# Side-chain substitutions at the interface of a nanobody and a plasmid stabilization protein

The surface covered by the binder, a nanobody, spans helices and strands of a plasmid stabilization protein from Bacteroidota and mixes hydrophobic side chains with polar and acidic ones.

Target sequence: MEITVLWSDSAISDLQDIHDYYLAKASLKVANKIVTYIVDKSLLLSKNPRIGQTETLLKHKKEEIRYLVEGNYKIVYVIEGQIVFIATIFDCRQDPNKLAKKKI

Starting nanobody sequence: QVQLVESGGGLVQPGGSLRLSCAASGFNFLFSIIYWVRQPPGKGLEWVSGIMIITGQAIYADSVEGRFTIIRDNDKKMVYLQMTSLKTEDTAVYYCAKGRFRRSRPRFDYEGQGTQVTVSS

Predicted complex (target, then binder):
């Protein structure tokens, strides 16, 4: 049975921010491509939710928190039964403590 | 301005089918979550289905799972609710809503008048 992949409001906002950034800095084509890569990567979780690595910055949380990497971005997600919940899309180039402080 | 316009309701016999349409405009459709909610006669709103537009992933209330299918059309900025095996308890005004997926509960912003679905012998 396939796992349902859902995106939090925060993760959707992150994805839109990424799109806006590359639209301004490059082109619509580039912005669309980057977003498509992130989305396509996340859909792999529908078949195997544990292919991502454990997020050690958030290991103290009760939930199982993992991530996939696409380009410069972590796709941070929580596994809750038959649902994968995409919590945030984090730019790996920024201070990793910003991820540790996020409420997921 | 955010607009969500429902259509496709009508009178149908039990076991019948209907397809509801939701036309969306005035917001970033691709980066949104769209829900169908309904209000049965004399009752409050209840959640029916939701879809995250960018992924196409859908979720359903237990009462409709296996009978209803939520469908997106990104090019036309449309969301549909394909309803089959309709029951009298499906009678309600149906609204499409722009909302948020939250781990505990979704929140809904709806702007349309809704579309009436009546399932009666």

The target's helices contribute Asp9, Ile12, Leu15, Gln16, His19, Asn32, Val35, Val39 and Leu43. Its strands supply Thr4 through Trp7, Val78, Glu80 and Phe85, and its loops Glu63 and Ile104. Numbering is sequential along each chain and follows no antibody scheme.

All structures and effects on binding are computed, not measured. Each design is built from and compared with the reference, the best design so far, initially the starting nanobody.

(1) Introducing p.Phe31Arg and p.Arg102Gly into the binder lowers its predicted affinity. In the reference, Phe31 rests against target Leu15, Gln16 and His19, while Arg102 only grazes target Asp9 and Phe85. The variant cannot be placed reliably. Trading an aromatic ring for a charge may be costly, but the two effects are not separated.

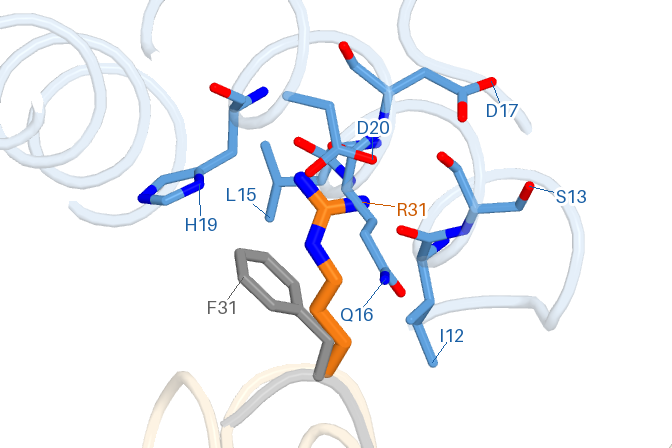
Substitution p.Phe31Arg overlaid on the reference pose near target Leu15, Gln16 and His19, with the old side chain gray, the new orange and target residues blue. Dashes in these pictures mark polar contacts in a single prediction; the description keeps to bonds found in a majority of the models.

(2) When p.Asn28Ser and p.Ile59Trp are introduced, the modelled complex is about as tight as before. Binder position 28 loses a faint contact with target Gln16. Whereas Ile59 lies against target Thr4 and Leu6, Trp59 meets target Trp7 and Leu43 and hydrogen-bonds to the Val5 backbone. The binder shifts, with gains and losses elsewhere that may cancel, and the reference stands.

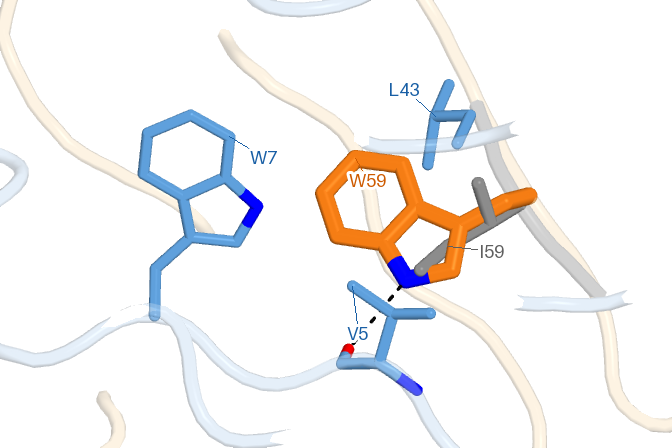
Substitution p.Ile59Trp near target Val5, Trp7 and Leu43, with the old binder overlaid on the new pose.

(3) What p.Leu30Arg and p.Phe108Ile do to predicted binding is strengthen it. Leu30 has no stable partner, but Arg30 hydrogen-bonds to target Asn32, and binder Met52 and Gln57 gain contacts with target Leu6 and Leu43, respectively. Binder position 108 makes no lasting contact in either form, so the new hydrogen bond is a plausible, though unisolated, cause. Both substitutions are carried forward.

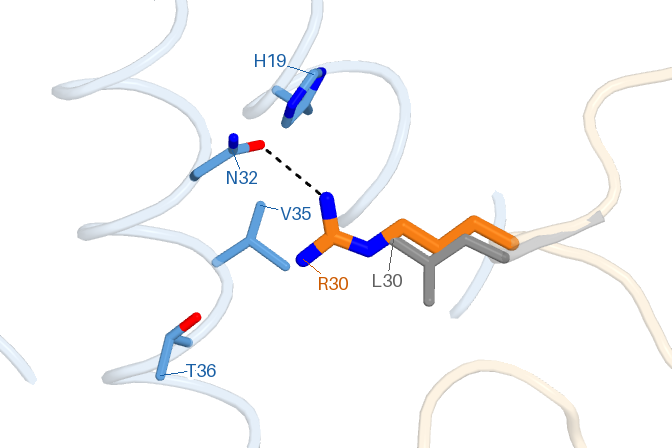
Substitution p.Leu30Arg beside target His19, Asn32, Val35 and Thr36.

(4) Once p.Ile54Val and p.Arg107Val are made, the binder is expected to grip the target more tightly than the reference does. In that reference, Ile54 only brushes target Leu15, Val35 and Val39; the shorter Val54 settles against Leu15, and binder Thr55 gains contact with Val39. Binder position 107 has no steady partner either way. A closer fit to the helices may outweigh the contacts lost by binder Gln57 and Phe101 with target Val5 and Phe85. This design becomes the reference.

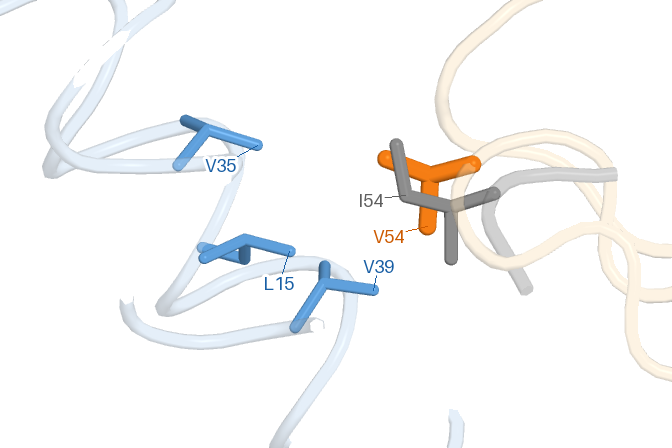
Substitution p.Ile54Val beside target Leu15, Val35 and Val39.

(5) Introducing p.Met52Ile raises the predicted affinity. Both side chains lie against target Leu6 and Trp7, so the contacts do not explain the gain, although the stiffer, branched isoleucine may give up less freedom on binding. The substitution is retained.

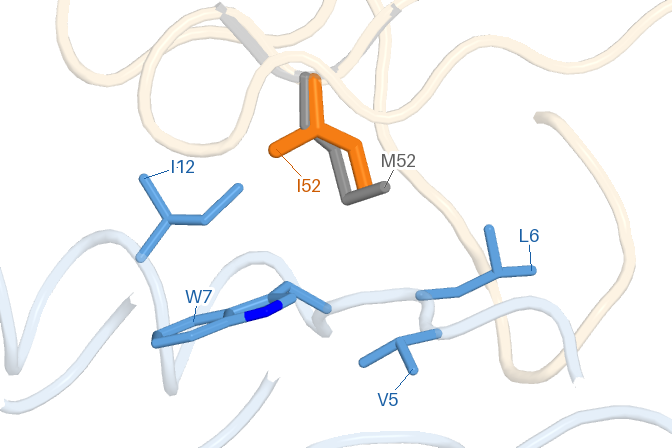
Substitution p.Met52Ile beside target Leu6, Trp7 and Ile12.

(6) When p.Phe31Met and p.Thr55Met are introduced, the predicted complex is far weaker. In the reference, Phe31 covers target Leu15, Gln16, His19 and Val35, and Thr55 meets target Trp7 and Val39. Flexible methionines may fit these sites poorly, but no dependable structure emerges to show it. Neither is kept.

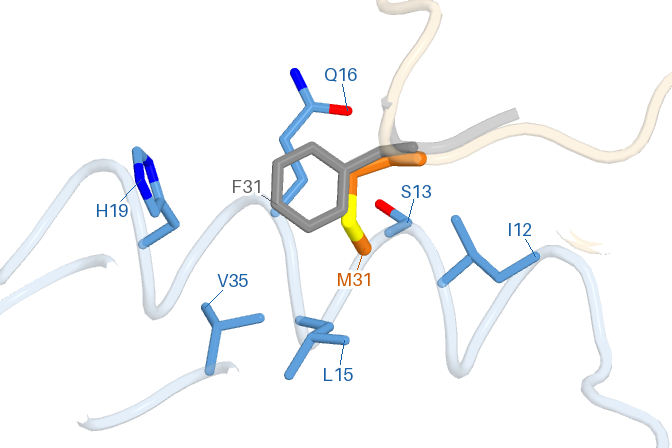
Substitution p.Phe31Met overlaid on the reference pose near target Leu15, Gln16, His19 and Val35.

(7) What p.Phe31Glu and p.Ser104Leu do to computed binding is weaken it greatly. Glutamate puts a charge where the ring met target Leu15 and Val35, and leucine cannot reproduce the hydrogen bond from binder Ser104 to target Glu80. Either could be responsible, as the variant's placement is uncertain. The reference is unchanged.

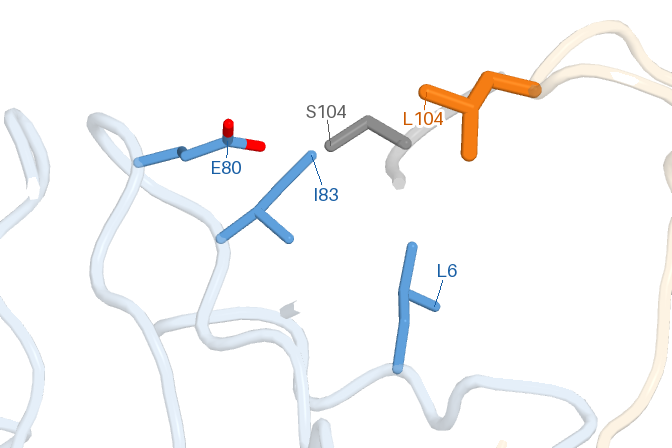
Substitution p.Ser104Leu overlaid on the reference pose near target Leu6, Glu80 and Ile83.

(8) Once p.Ile59Asn and p.Arg100Asn are made, the binder is predicted to hold the target much more loosely. In the reference, Ile59 contacts target Leu6 and Arg100 contacts target Asp9. The new geometry is unresolved, but losing a hydrophobic partner for the leucine and a positive charge near the aspartate could both matter. The pair is discarded.

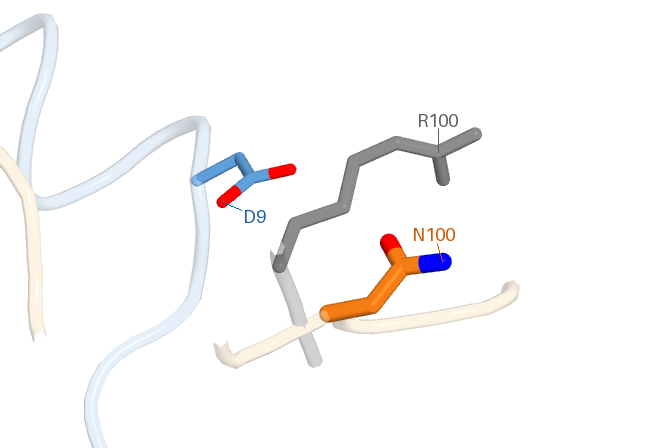
Substitution p.Arg100Asn beside target Asp9.

(9) Introducing p.Arg100Lys and p.Ser104Arg leaves the predicted affinity about the same. Lys100 preserves the contact with target Asp9, while Arg104 replaces serine's hydrogen bond to target Glu80 with a salt bridge and reaches Phe85. However, binder Arg103 loses its hold on target Glu63, Phe85 and Ile104. The adjacent arginines appear to trade interactions, and the reference stays.

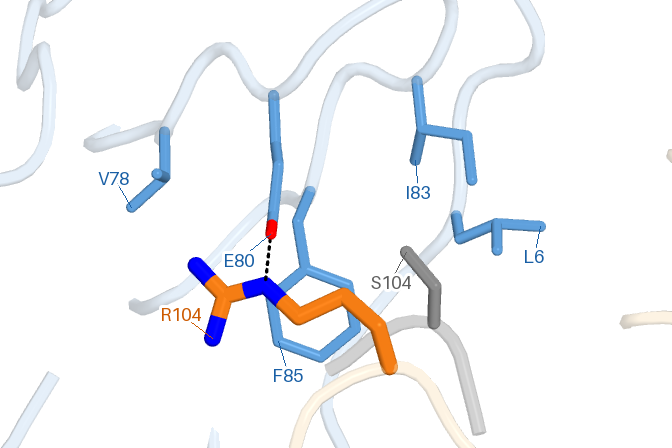
Substitution p.Ser104Arg beside target Val78, Glu80 and Phe85.

(10) When p.Ile59Thr and p.Phe101Ile are introduced, the modelled complex is much weaker. Both original side chains press against target Leu6, and the smaller replacements may cover it less well. Without a trustworthy pose this remains an inference. Neither is adopted.

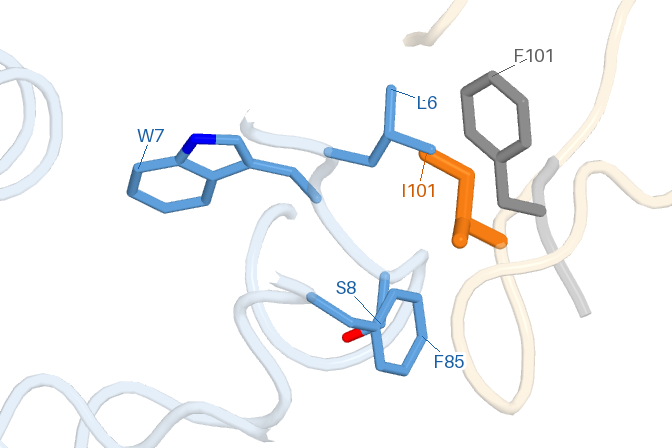
Substitution p.Phe101Ile beside target Leu6, Trp7 and Phe85.

(11) What p.Ile33Thr and p.Arg100His do to predicted binding is strengthen it. Thr33 keeps only a trace of isoleucine's contact with target Ile12, and His100 takes arginine's place against target Asp9. Elsewhere, binder Gln57 regains a hydrogen bond to the target Val5 backbone and binder Arg103 reaches target Val78, though binder Ser104 releases target Glu80. The benefit may therefore be indirect, and belongs to the pair. Both enter the reference.

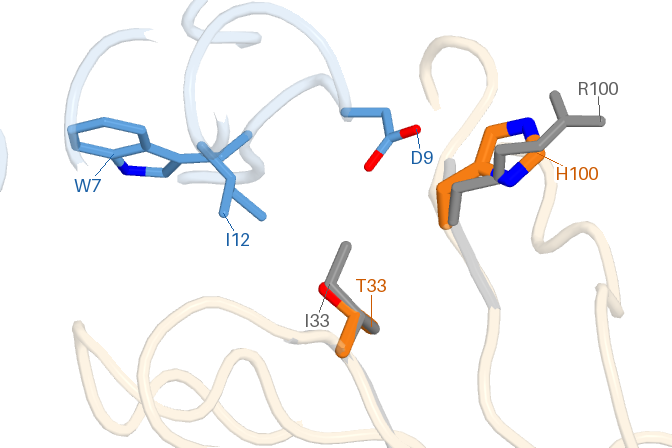
Substitutions p.Arg100His and p.Ile33Thr beside target Trp7, Asp9 and Ile12.

(12) Once p.Asn28Ser is made, the binder is expected to grip about as tightly as the reference does. Asn28 rests on target Gln16, which the shorter serine scarcely reaches. As in design 2, this contact seems to contribute little. Asn28 remains.

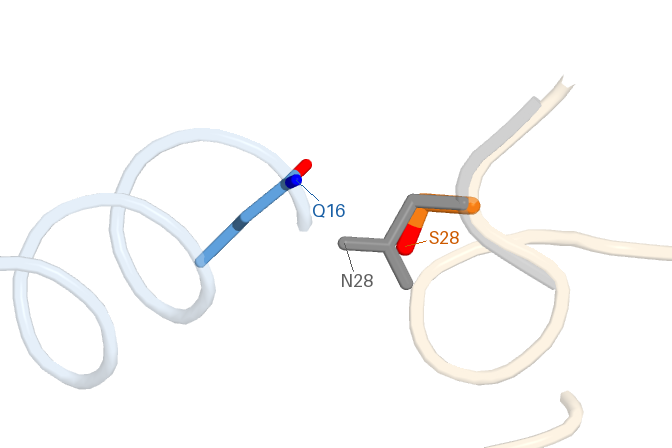
Substitution p.Asn28Ser beside target Gln16.

(13) Introducing p.Phe31Val and p.Ile59Met sharply lowers the predicted affinity. Valine is probably too short to span target Leu15, Gln16, His19 and Val35 as the ring does, while methionine alters the shape offered to target Leu6. No reliable arrangement is found, and the reference holds.

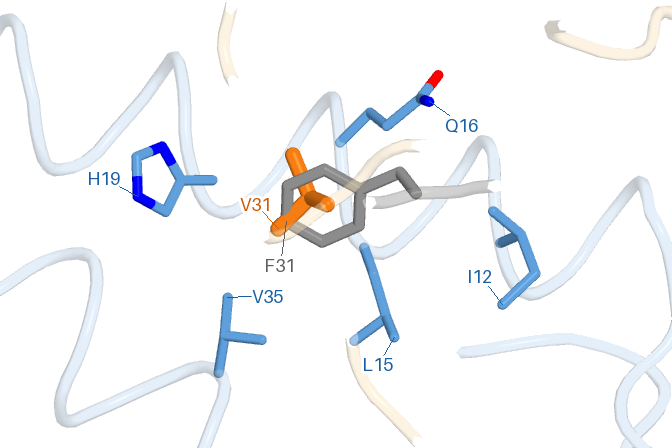
Substitution p.Phe31Val beside target Leu15, Gln16, His19 and Val35.

(14) When p.Arg30Trp is introduced, the computed complex is essentially no different in strength. Arg30 hydrogen-bonds to target His19 and Asn32, whereas Trp30 lies across target Asn32 and Val35. Packing apparently compensates for the polar bonds, and Arg30 is kept.

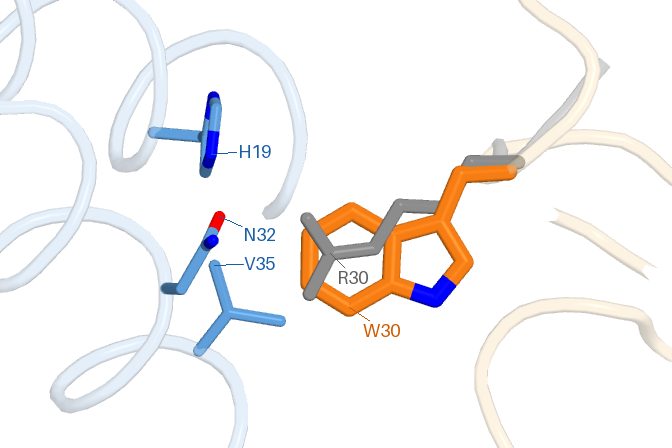
Substitution p.Arg30Trp beside target His19, Asn32 and Val35.

(15) What p.Phe31Leu and p.Arg103Met do to modelled binding is weaken it severely. Leucine lacks the flat face that Phe31 presents to the target helices. Methionine cannot replace the salt bridge from Arg103 to target Glu63 or its hydrogen bond to the target Ile104 backbone. The pose is uncertain, neither loss is isolated, and the design is set aside.

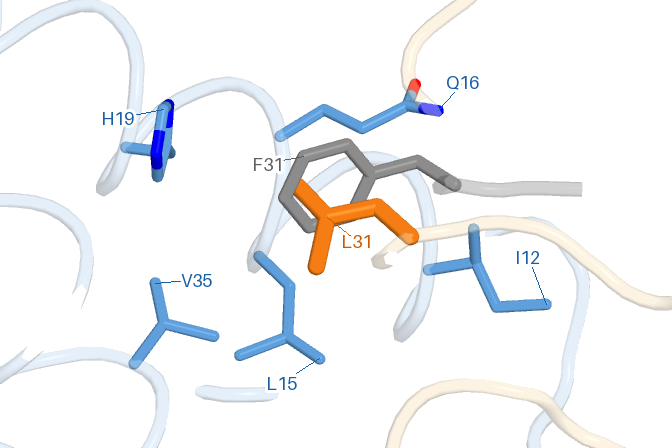
Substitution p.Phe31Leu beside target Leu15, Gln16, His19 and Val35.

(16) Once p.Phe31Leu and p.Gln57Met are made, the predicted grip is far looser than that of the reference. Besides the ring, the binder gives up a glutamine that touches target Thr4 and hydrogen-bonds to the Val5 backbone. The variant has no well-defined placement. The substitution shared with design 15 casts suspicion on Leu31 without proving it responsible, and neither change is kept.

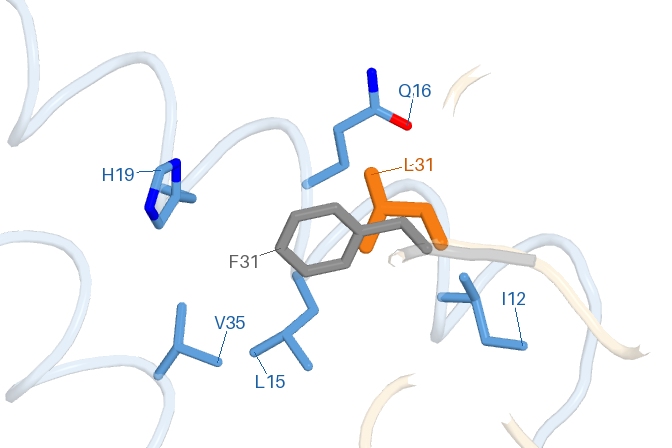
Substitution p.Phe31Leu overlaid on the reference pose near target Leu15, Gln16, His19 and Val35.

(17) Introducing p.Thr55Ser greatly lowers the predicted affinity. Thr55 nestles against target Trp7 and Val39, whereas Ser55 hydrogen-bonds to target Asp40. Binder Ile52 also loses target Leu6 and Trp7, while binder Ile53 picks up Trp7 and Ile12. Threonine's extra methyl group thus seems to help seat this loop on the hydrophobic surface, and Thr55 stays.

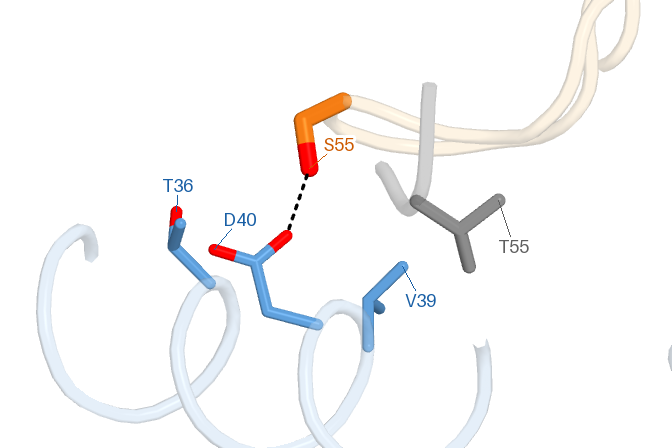
Substitution p.Thr55Ser near target Thr36, Val39 and Asp40, with the old binder overlaid on the new pose.

(18) When p.Thr55Met and p.Gln57His are introduced, the modelled complex is far weaker. Methionine may be too long for threonine's site at target Trp7 and Val39, and histidine may miss glutamine's bond to the target Val5 backbone. No credible pose is available to test either idea, and the reference stands.

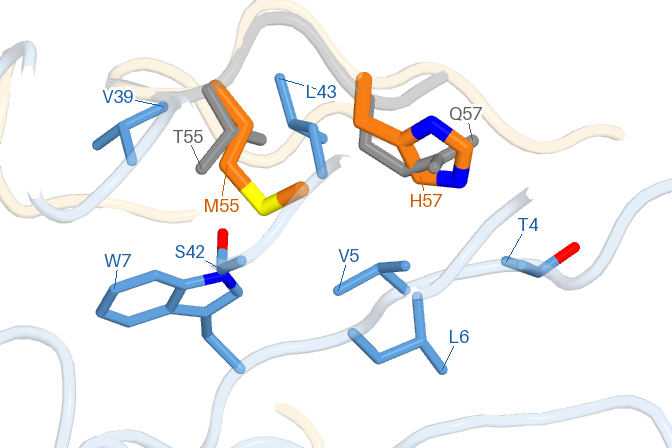
Substitutions p.Thr55Met and p.Gln57His overlaid on the reference pose near target Thr4, Val5, Trp7 and Val39.

The best design overall is design 11, which is predicted to bind far better than the starting nanobody. It carries p.Leu30Arg, p.Ile33Thr, p.Met52Ile, p.Ile54Val, p.Arg100His, p.Arg107Val and p.Phe108Ile.

Final sequence: QVQLVESGGGLVQPGGSLRLSCAASGFNFRFSTIYWVRQPPGKGLEWVSGIIIVTGQAIYADSVEGRFTIIRDNDKKMVYLQMTSLKTEDTAVYYCAKGHFRRSRPVIDYEGQGTQVTVSS

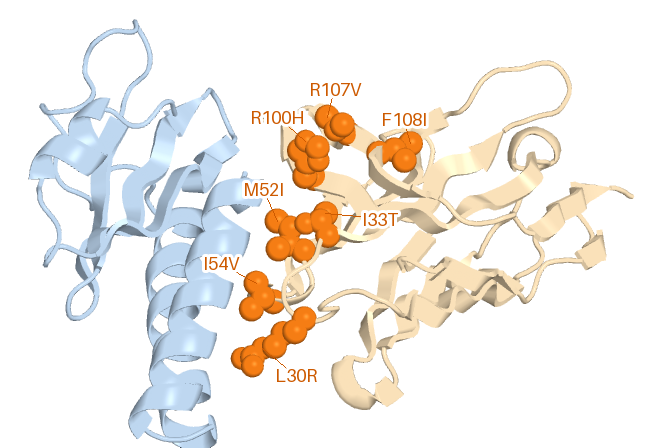
The whole final complex, with the target pale blue, the binder pale orange and side chains that differ from the start as orange spheres.

Against the target's helices, the predictions favor phenylalanine at binder position 31, flanked at 30 by a large residue, arginine or tryptophan, that reaches target Asn32. Every design lacking Phe31 fares worse, although each carries a second substitution. Over target Leu6, Trp7, Leu15 and Val39, they favor the compact, branched binder residues Ile52, Val54 and Thr55, with single substitutions supporting the choices at 52 and 55. Less directly, they support binder Gln57 for the target Val5 backbone, hydrophobic bulk at 59 and 101 near target Leu6, and Arg103 for target Glu63, together with the pairing of Thr33 and His100. They argue against replacing the ring at 31, shortening or lengthening Thr55, or thinning the hydrophobic cover of target Leu6. A new hydrogen bond or salt bridge brings no predicted gain here when it comes at the cost of several neighboring contacts.